# A nanobody at the surface of an archaeal VapC ribonuclease

The starting design is a 113-residue nanobody with no reliably predicted position on its target, the archaeal ribonuclease VapC. Nothing here is measured in a laboratory: every structure and every outcome is computed.

Target sequence: MSSSVRFLDSNVLVYAVVKPKKNVDERLAKIKERAREILRRIDRGEERVVTTVVHVSEIANVIESLANLTKAIEVVESVLNSESVTVLDVTKEDYIEATLVARERGVSVNDALAYVVMMRLGIREIYTFDERHFTSLGVKIV

Starting nanobody: QVQLQESGGGLVQAGGSLRLSCAASGNNSSTKYMGWYRQAPGKEREFVAAIFSNGITTYADSVKGRFTISRDNAKNTVYLQMNSLKPEDTAVYYCASGNARYWGQGTQVTVSS

Modelled complex:
Amino acid sequence: MSSSVRFLDSNVLVYAVVKPKKNVDERLAKIKERAREILRRIDRGEERVVTTVVHVSEIANVIESLANLTKAIEVVESVLNSESVTVLDVTKEDYIEATLVARERGVSVNDALAYVVMMRLGIREIYTFDERHFTSLGVKIV
Amino acid sequence: QVQLQESGGGLVQAGGSLRLSCAASGNNSSTKYMGWYRQAPGKEREFVAAIFSNGITTYADSVKGRFTISRDNAKNTVYLQMNSLKPEDTAVYYCASGNARYWGQGTQVTVSS
Repeated sequence: MSSSVRFLDSNVLVYAVVKPKKNVDERLAKIKERAREILRRIDRGEERVVTTVVHVSEIANVIESLANLTKAIEVVESVLNSESVTVLDVTKEDYIEATLVARERGVSVNDALAYVVMMRLGIREIYTFDERHFTSLGVKIV
Repeated sequence: QVQLQESGGGLVQAGGSLRLSCAASGNNSSTKYMGWYRQAPGKEREFVAAIFSNGITTYADSVKGRFTISRDNAKNTVYLQMNSLKPEDTAVYYCASGNARYWGQGTQVTVSS
């Protein structure tokens, strides 16, 4: 098993499961294929990852909006029941810290929350397609 | 909502070994992550090692290969086996859970040369 633990950002699941409304260009097709590869390794137990309940909530909201309620529920249930995904609790105090980081670094609050959790837990690598924000935060995008 | 009690600290010669224990009681959801941190005099608290409920571990570079974290889920207890101790490992060692929200009172480790 890899000695590195990785954070799983919400957009990996969103890209993997949401069907585009029109023709997919080559760049989007590659992103979706990469997202599915990551999820296949997780589903097979070849990769174990960490995320937060806030990121699961983001998944639920985005998939409900872009697809439908039934799909959102199914995806959320799959994440919560996976033995390969550790979903961490988040408190108001955690989110307050995230807002301070978000303001200071110019990133979204949920990206800042991922960063705060990663630094606290010694996690240095993240699965995400939000390369600009996480590169500026100084974590390794894998 | 979780109580953490460290034990096993003490004075040891350089090159020696110690095993720290951290017993957790209270809210089980707060023990999905448990870890060890340390603080030397005049320095900030730093990450040492962590273990998740699924058995995945992470280590600070300064302790890799010398320290091993493990857990006994039945006892809700986490262990830190510290081998090949160096004077720079001297610190108060703290057990933490709940994404480093809950902390024990700490146990002193002193490594003499």

Numbering runs sequentially along each chain and follows no antibody scheme. Each mutant is made from the running best and compared with it.

## CDR2 and CDR1

The first mutant carries T57H and T58Y, replacing CDR2 threonines that have no assignable contacts. Predicted binding rises sharply. H57 rests against target S2, while Y58 lies against target V5, G122 and I123 and hydrogen-bonds to the backbone of target L121. The larger rings probably reach surface that threonine cannot, with tyrosine offering both a nonpolar face and a hydroxyl. Both replacements are kept.

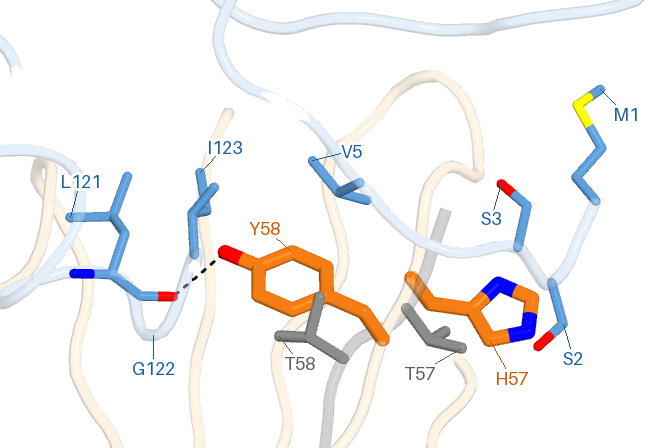
T57H and T58Y beside target S2, V5 and L121 to I123, with old side chains gray, new ones orange and target residues blue. Dashes in these pictures mark polar contacts in a single prediction; the discussion ignores those that don't recur across predictions.

Y33L changes a CDR1 residue touching target L121, F52V a CDR2 residue covering target V50, T86 and L88, and H57T the partner of target S2. Once these are introduced, the nanobody becomes a much weaker binder in the prediction. It has no dependable placement, plausibly because smaller side chains cannot cover the surface the rings occupied.

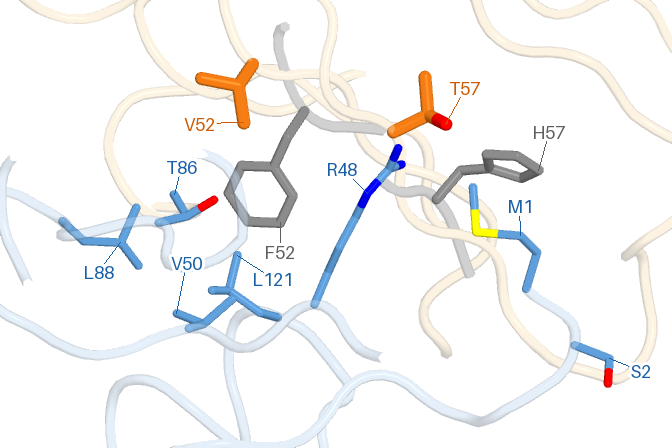
F52V and H57T near target S2, V50, T86 and L88.

In CDR1, K32N replaces a lysine with no lasting contact, and Y33F alters the ring against target L121. This mutant is predicted to bind more avidly than the running best. N32 grazes target T86, and F33 stays on target L121. Shedding a charge, or a hydroxyl beside leucine, may help, but the contacts change too little to say. Both replacements are carried forward.

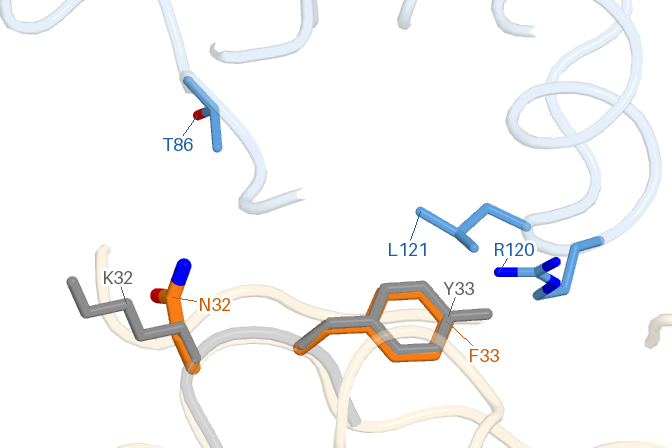
K32N and Y33F with target T86, R120 and L121.

## The nonpolar patch and the acidic edge

Y58T removes the tyrosine's contacts with target V5, I123 and the L121 backbone. Alongside it, R101Q replaces a CDR3 arginine that forms salt bridges with target D89 and D94, touches target T91 and lies near target R120. With these replacements, the modelled complex seems far more loosely bound. No clear binding geometry remains, and either the missing ring or the missing charge could be responsible.

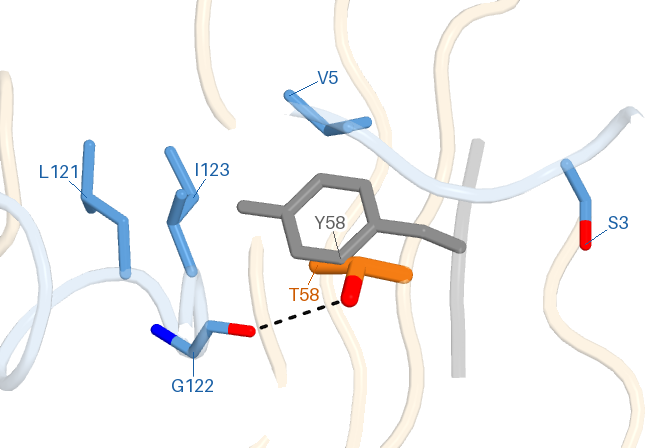
Y58T beside target V5, L121, G122 and I123.

T31F, I56L and Y59V come next. T31 has no persistent partner, I56 leans on target R48, and Y59 brushes target S2. Binding rises, according to the model. F31 and V59 make no lasting contact, but L56 reaches target V5 as well as R48. Binder N54 gains a hydrogen bond to the backbone of target E83, while binder R101 leaves target T91. Leucine, branching farther from the backbone, may fit this patch better, although its effect is not isolated. All three replacements join the running best.

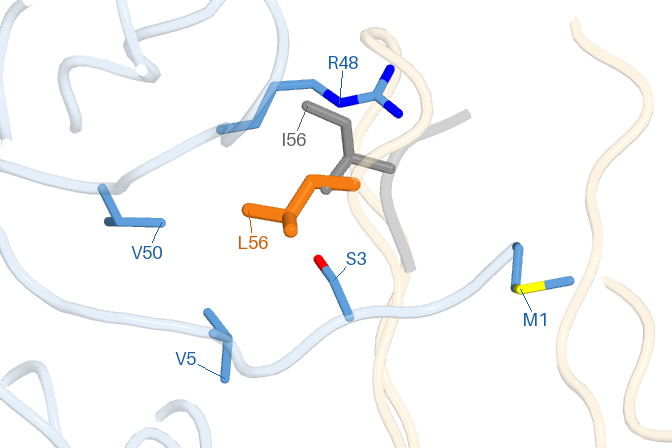
I56L among target V5, R48 and V50.

L56I reverts the residue on target V5 and R48, N99H replaces a hydrogen-bond partner of target D89, and A100T enlarges the residue against target R120. Once these are in place, the nanobody is expected to be a far weaker binder. Its position becomes uncertain. Crowding in CDR3 and a poorer fit at binder position 56 are both possible causes.

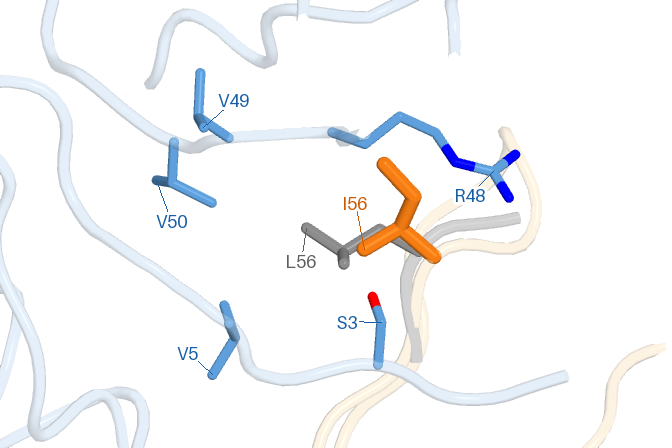
L56I near target V5, R48 and V50, with the mutant laid onto the earlier design's pose.

## The surface around target L88 and L121

F52S removes the ring over target V50, T86 and L88, G55S adds a side chain where glycine skims target R48, and N99M replaces the amide bonded to target D89. The mutant is predicted to bind far less avidly than the running best. S52 only grazes target T86, the S55 backbone bonds to target R48, and M99 lies against target L88, V117 and L121. Binder F33 picks up target T86 and L88, but binder N54 loses its bonds to target R48 and E83, and binder A100 leaves target R120. The new packing apparently cannot make up for the lost ring and polar contacts.

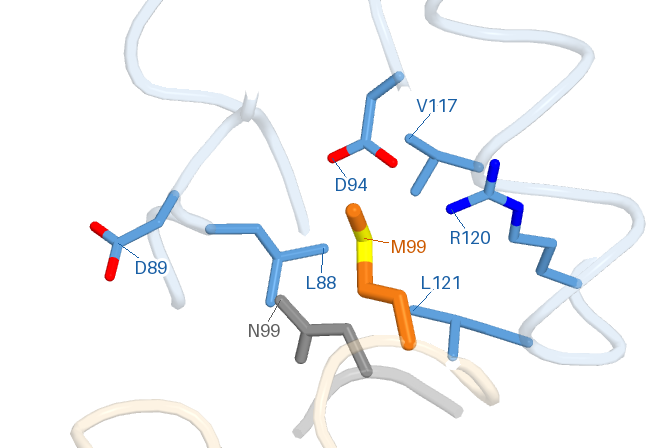
N99M among target L88, D89, V117 and L121.

F33Y returns a hydroxyl to the ring on target L121, and N99I again replaces the partner of target D89. With this pair, the computed complex seems much more loosely bound. Y33 still touches target L121, and I99 meets target L88, R120 and L121. However, binder F52 loses target V50, binder N54 its bond to target E83, and binder R101 its salt bridge to target D89. A bulky nonpolar residue at binder position 99 may gain local contact by displacing other parts of the interface.

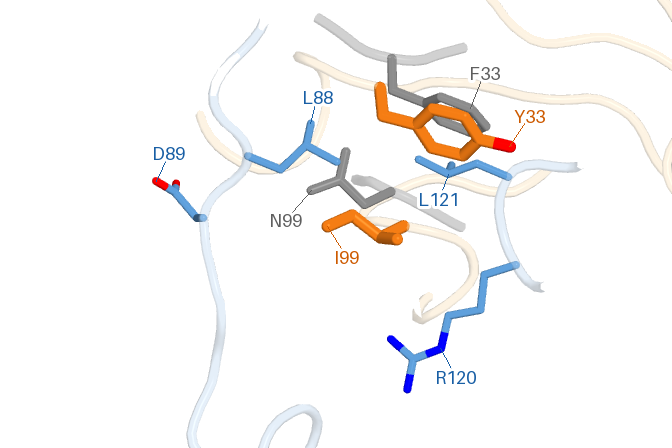
N99I and F33Y with target L88, D89, R120 and L121.

## Hydrogen bonds and salt bridges

N54A, Y58Q and R101S arrive together. N54 hydrogen-bonds to target R48, E83 and T86; Y58 covers target V5, G122 and I123 and bonds to target L121; R101 pairs with target D89 and D94. Predicted binding drops steeply. No trustworthy placement survives, probably because anchors are removed from CDR2 and CDR3 at once.

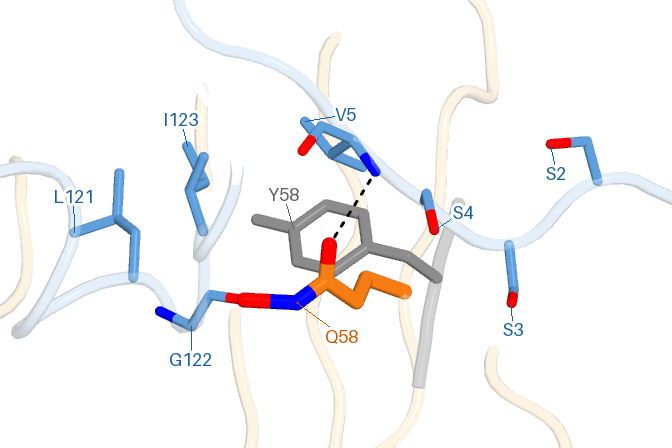
Y58Q near target V5, L121, G122 and I123.

F33Y, at the contact with target L121, is now paired with H57P. The histidine rests on target M1 and S2 and hydrogen-bonds to the latter's backbone. Once both are introduced, the nanobody becomes a weaker binder in the model. Y33 keeps its contact, but P57 only brushes target M1 and S2. Proline cannot donate a hydrogen bond and restricts the backbone, which may explain the loss, though the added hydroxyl could contribute.

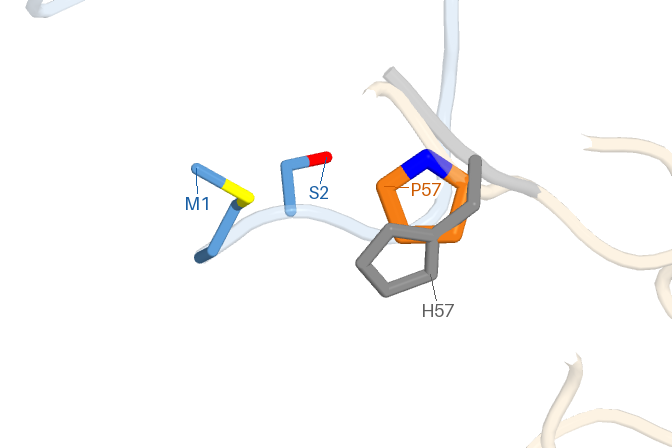
H57P beside target M1 and S2.

N99D puts an acid in place of the amide bonded to target D89, while R101K shortens the residue bridging target D89 and D94. This mutant is expected to bind less avidly than the running best. D99 makes only glancing contacts, and K101 pairs with target D94 alone, still near the positive target R120. Aspartate probably repels target D89, and lysine may span the acids less well than arginine's broad guanidinium group.

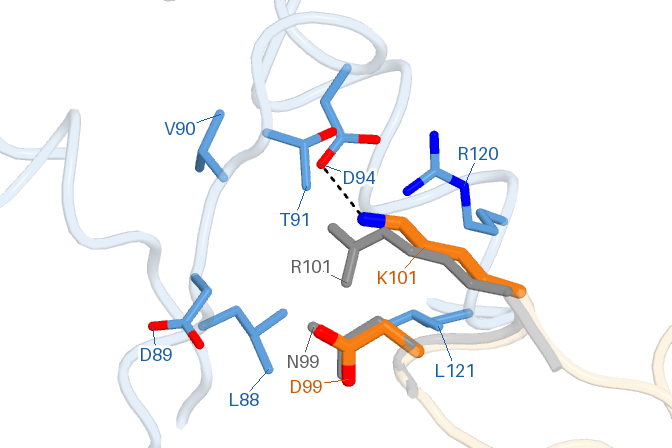
R101K and N99D with target D89, D94 and R120.

N99D, again replacing the partner of target D89, next accompanies N32Y, at a position lightly touching target T86. With these, the predicted complex seems more loosely bound. Y32 and D99 both settle against target L88, while binder F52 loses that contact and binder R101 loses its salt bridge to target D89. Tyrosine may be competing with binder F52, and the recurring loss of that salt bridge suggests that D99 disturbs the charge pairing.

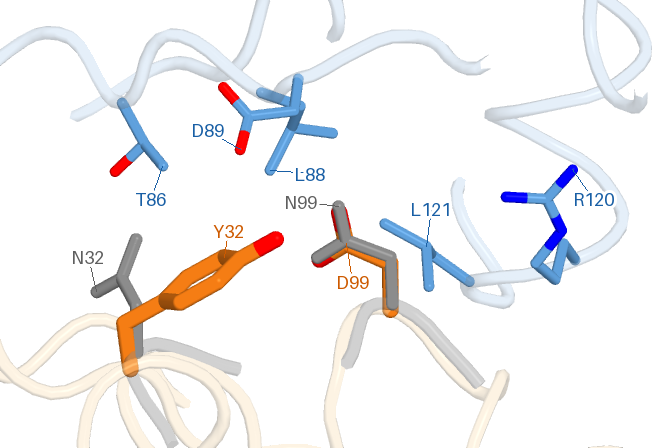
N99D and N32Y near target T86, L88 and D89.

## Target R48 and the N-terminal segment

L56I and H57T restore starting residues where leucine touches target V5 and R48 and histidine holds target M1 and S2. Binding falls sharply, according to the model. The nanobody shifts: I56 touches only target R48, the T57 backbone bonds to target S3, and binder N54 loses its backbone bond to target R48. Leucine and histidine together appear to seat CDR2 better than these β-branched residues.

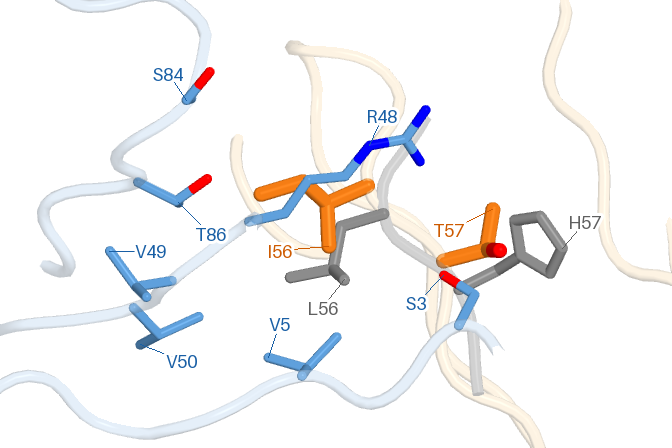
L56I and H57T with target S3, V5 and R48.

N54Q lengthens the residue bonded to target R48, E83 and T86, and R101L removes the charge facing target D89 and D94. Once they are introduced, the nanobody is predicted to be a much weaker binder. Its placement is unresolved. Glutamine may overshoot its partners, but the loss of the salt bridges could suffice, since every mutant with an uncharged residue at binder position 101 lacks a clear placement.

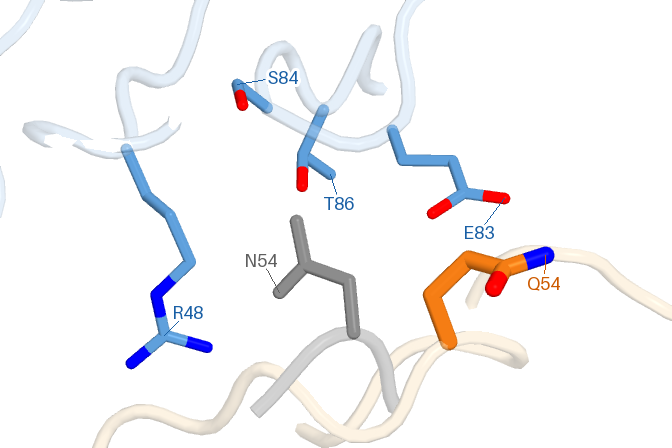
N54Q beside target R48, E83, S84 and T86.

L56R replaces the leucine on target V5 and R48, and Y58I the tyrosine engaging target V5 and L121 to I123. This mutant is expected to bind far less avidly than the running best. No contacts can be assigned with confidence. Arginine would plausibly repel target R48, while isoleucine offers neither tyrosine's ring nor its hydroxyl.

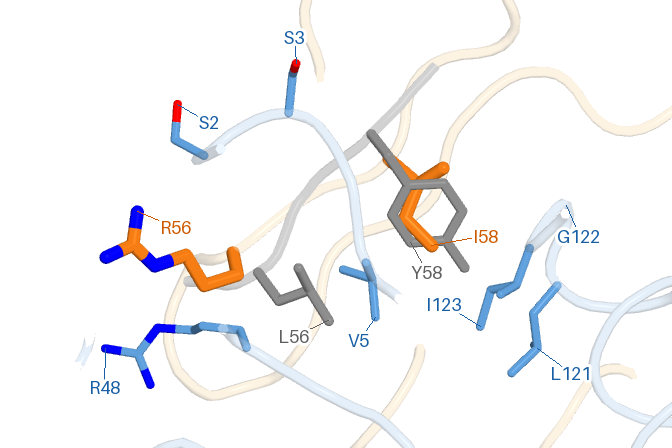
L56R and Y58I among target V5, R48 and L121 to I123.

## The interface as a whole

The best design overall is the fifth mutant, which carries T31F, K32N, Y33F, I56L, T57H, T58Y and Y59V. Its interface is confidently modelled, and its predicted binding is far better than that of the start.

Final nanobody: QVQLQESGGGLVQAGGSLRLSCAASGNNSSFNFMGWYRQAPGKEREFVAAIFSNGLHYVADSVKGRFTISRDNAKNTVYLQMNSLKPEDTAVYYCASGNARYWGQGTQVTVSS

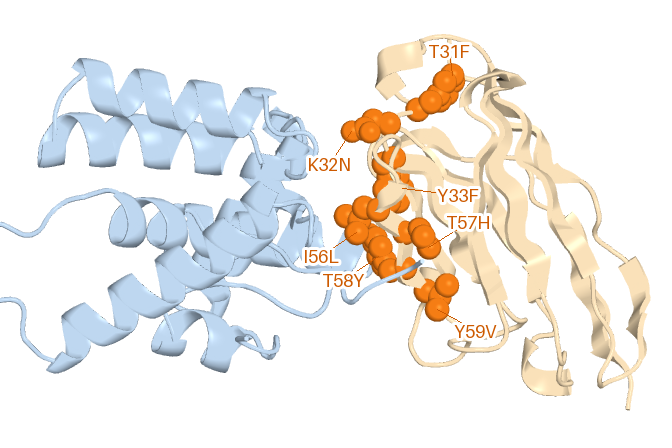
The final complex, with the target pale blue, the binder pale orange and side chains that differ from the start as orange spheres.

The predictions favor an interface built on CDR2: an aromatic F52 over target V50, T86 and L88, a leucine at 56 against target V5 and R48, and a tyrosine at 58 that both packs and hydrogen-bonds near target L121 to I123. A short amide at binder position 54 and a histidine at 57 add hydrogen bonds. Binder F33 and framework F47 cover target L121, while framework Y37 bonds to the backbone of target R120.

In CDR3, they favor a neutral amide at 99 beside target D89, a small residue at 100 against target R120, and an arginine at 101 spanning target D89 and D94. Because the replacements come in groups, each preference is an inference. Taken together, the predictions argue against shrinking the CDR2 rings, removing the binder's positive charge at 101, placing an acid or a bulky nonpolar residue at 99, or adding local packing at the expense of established hydrogen bonds and salt bridges.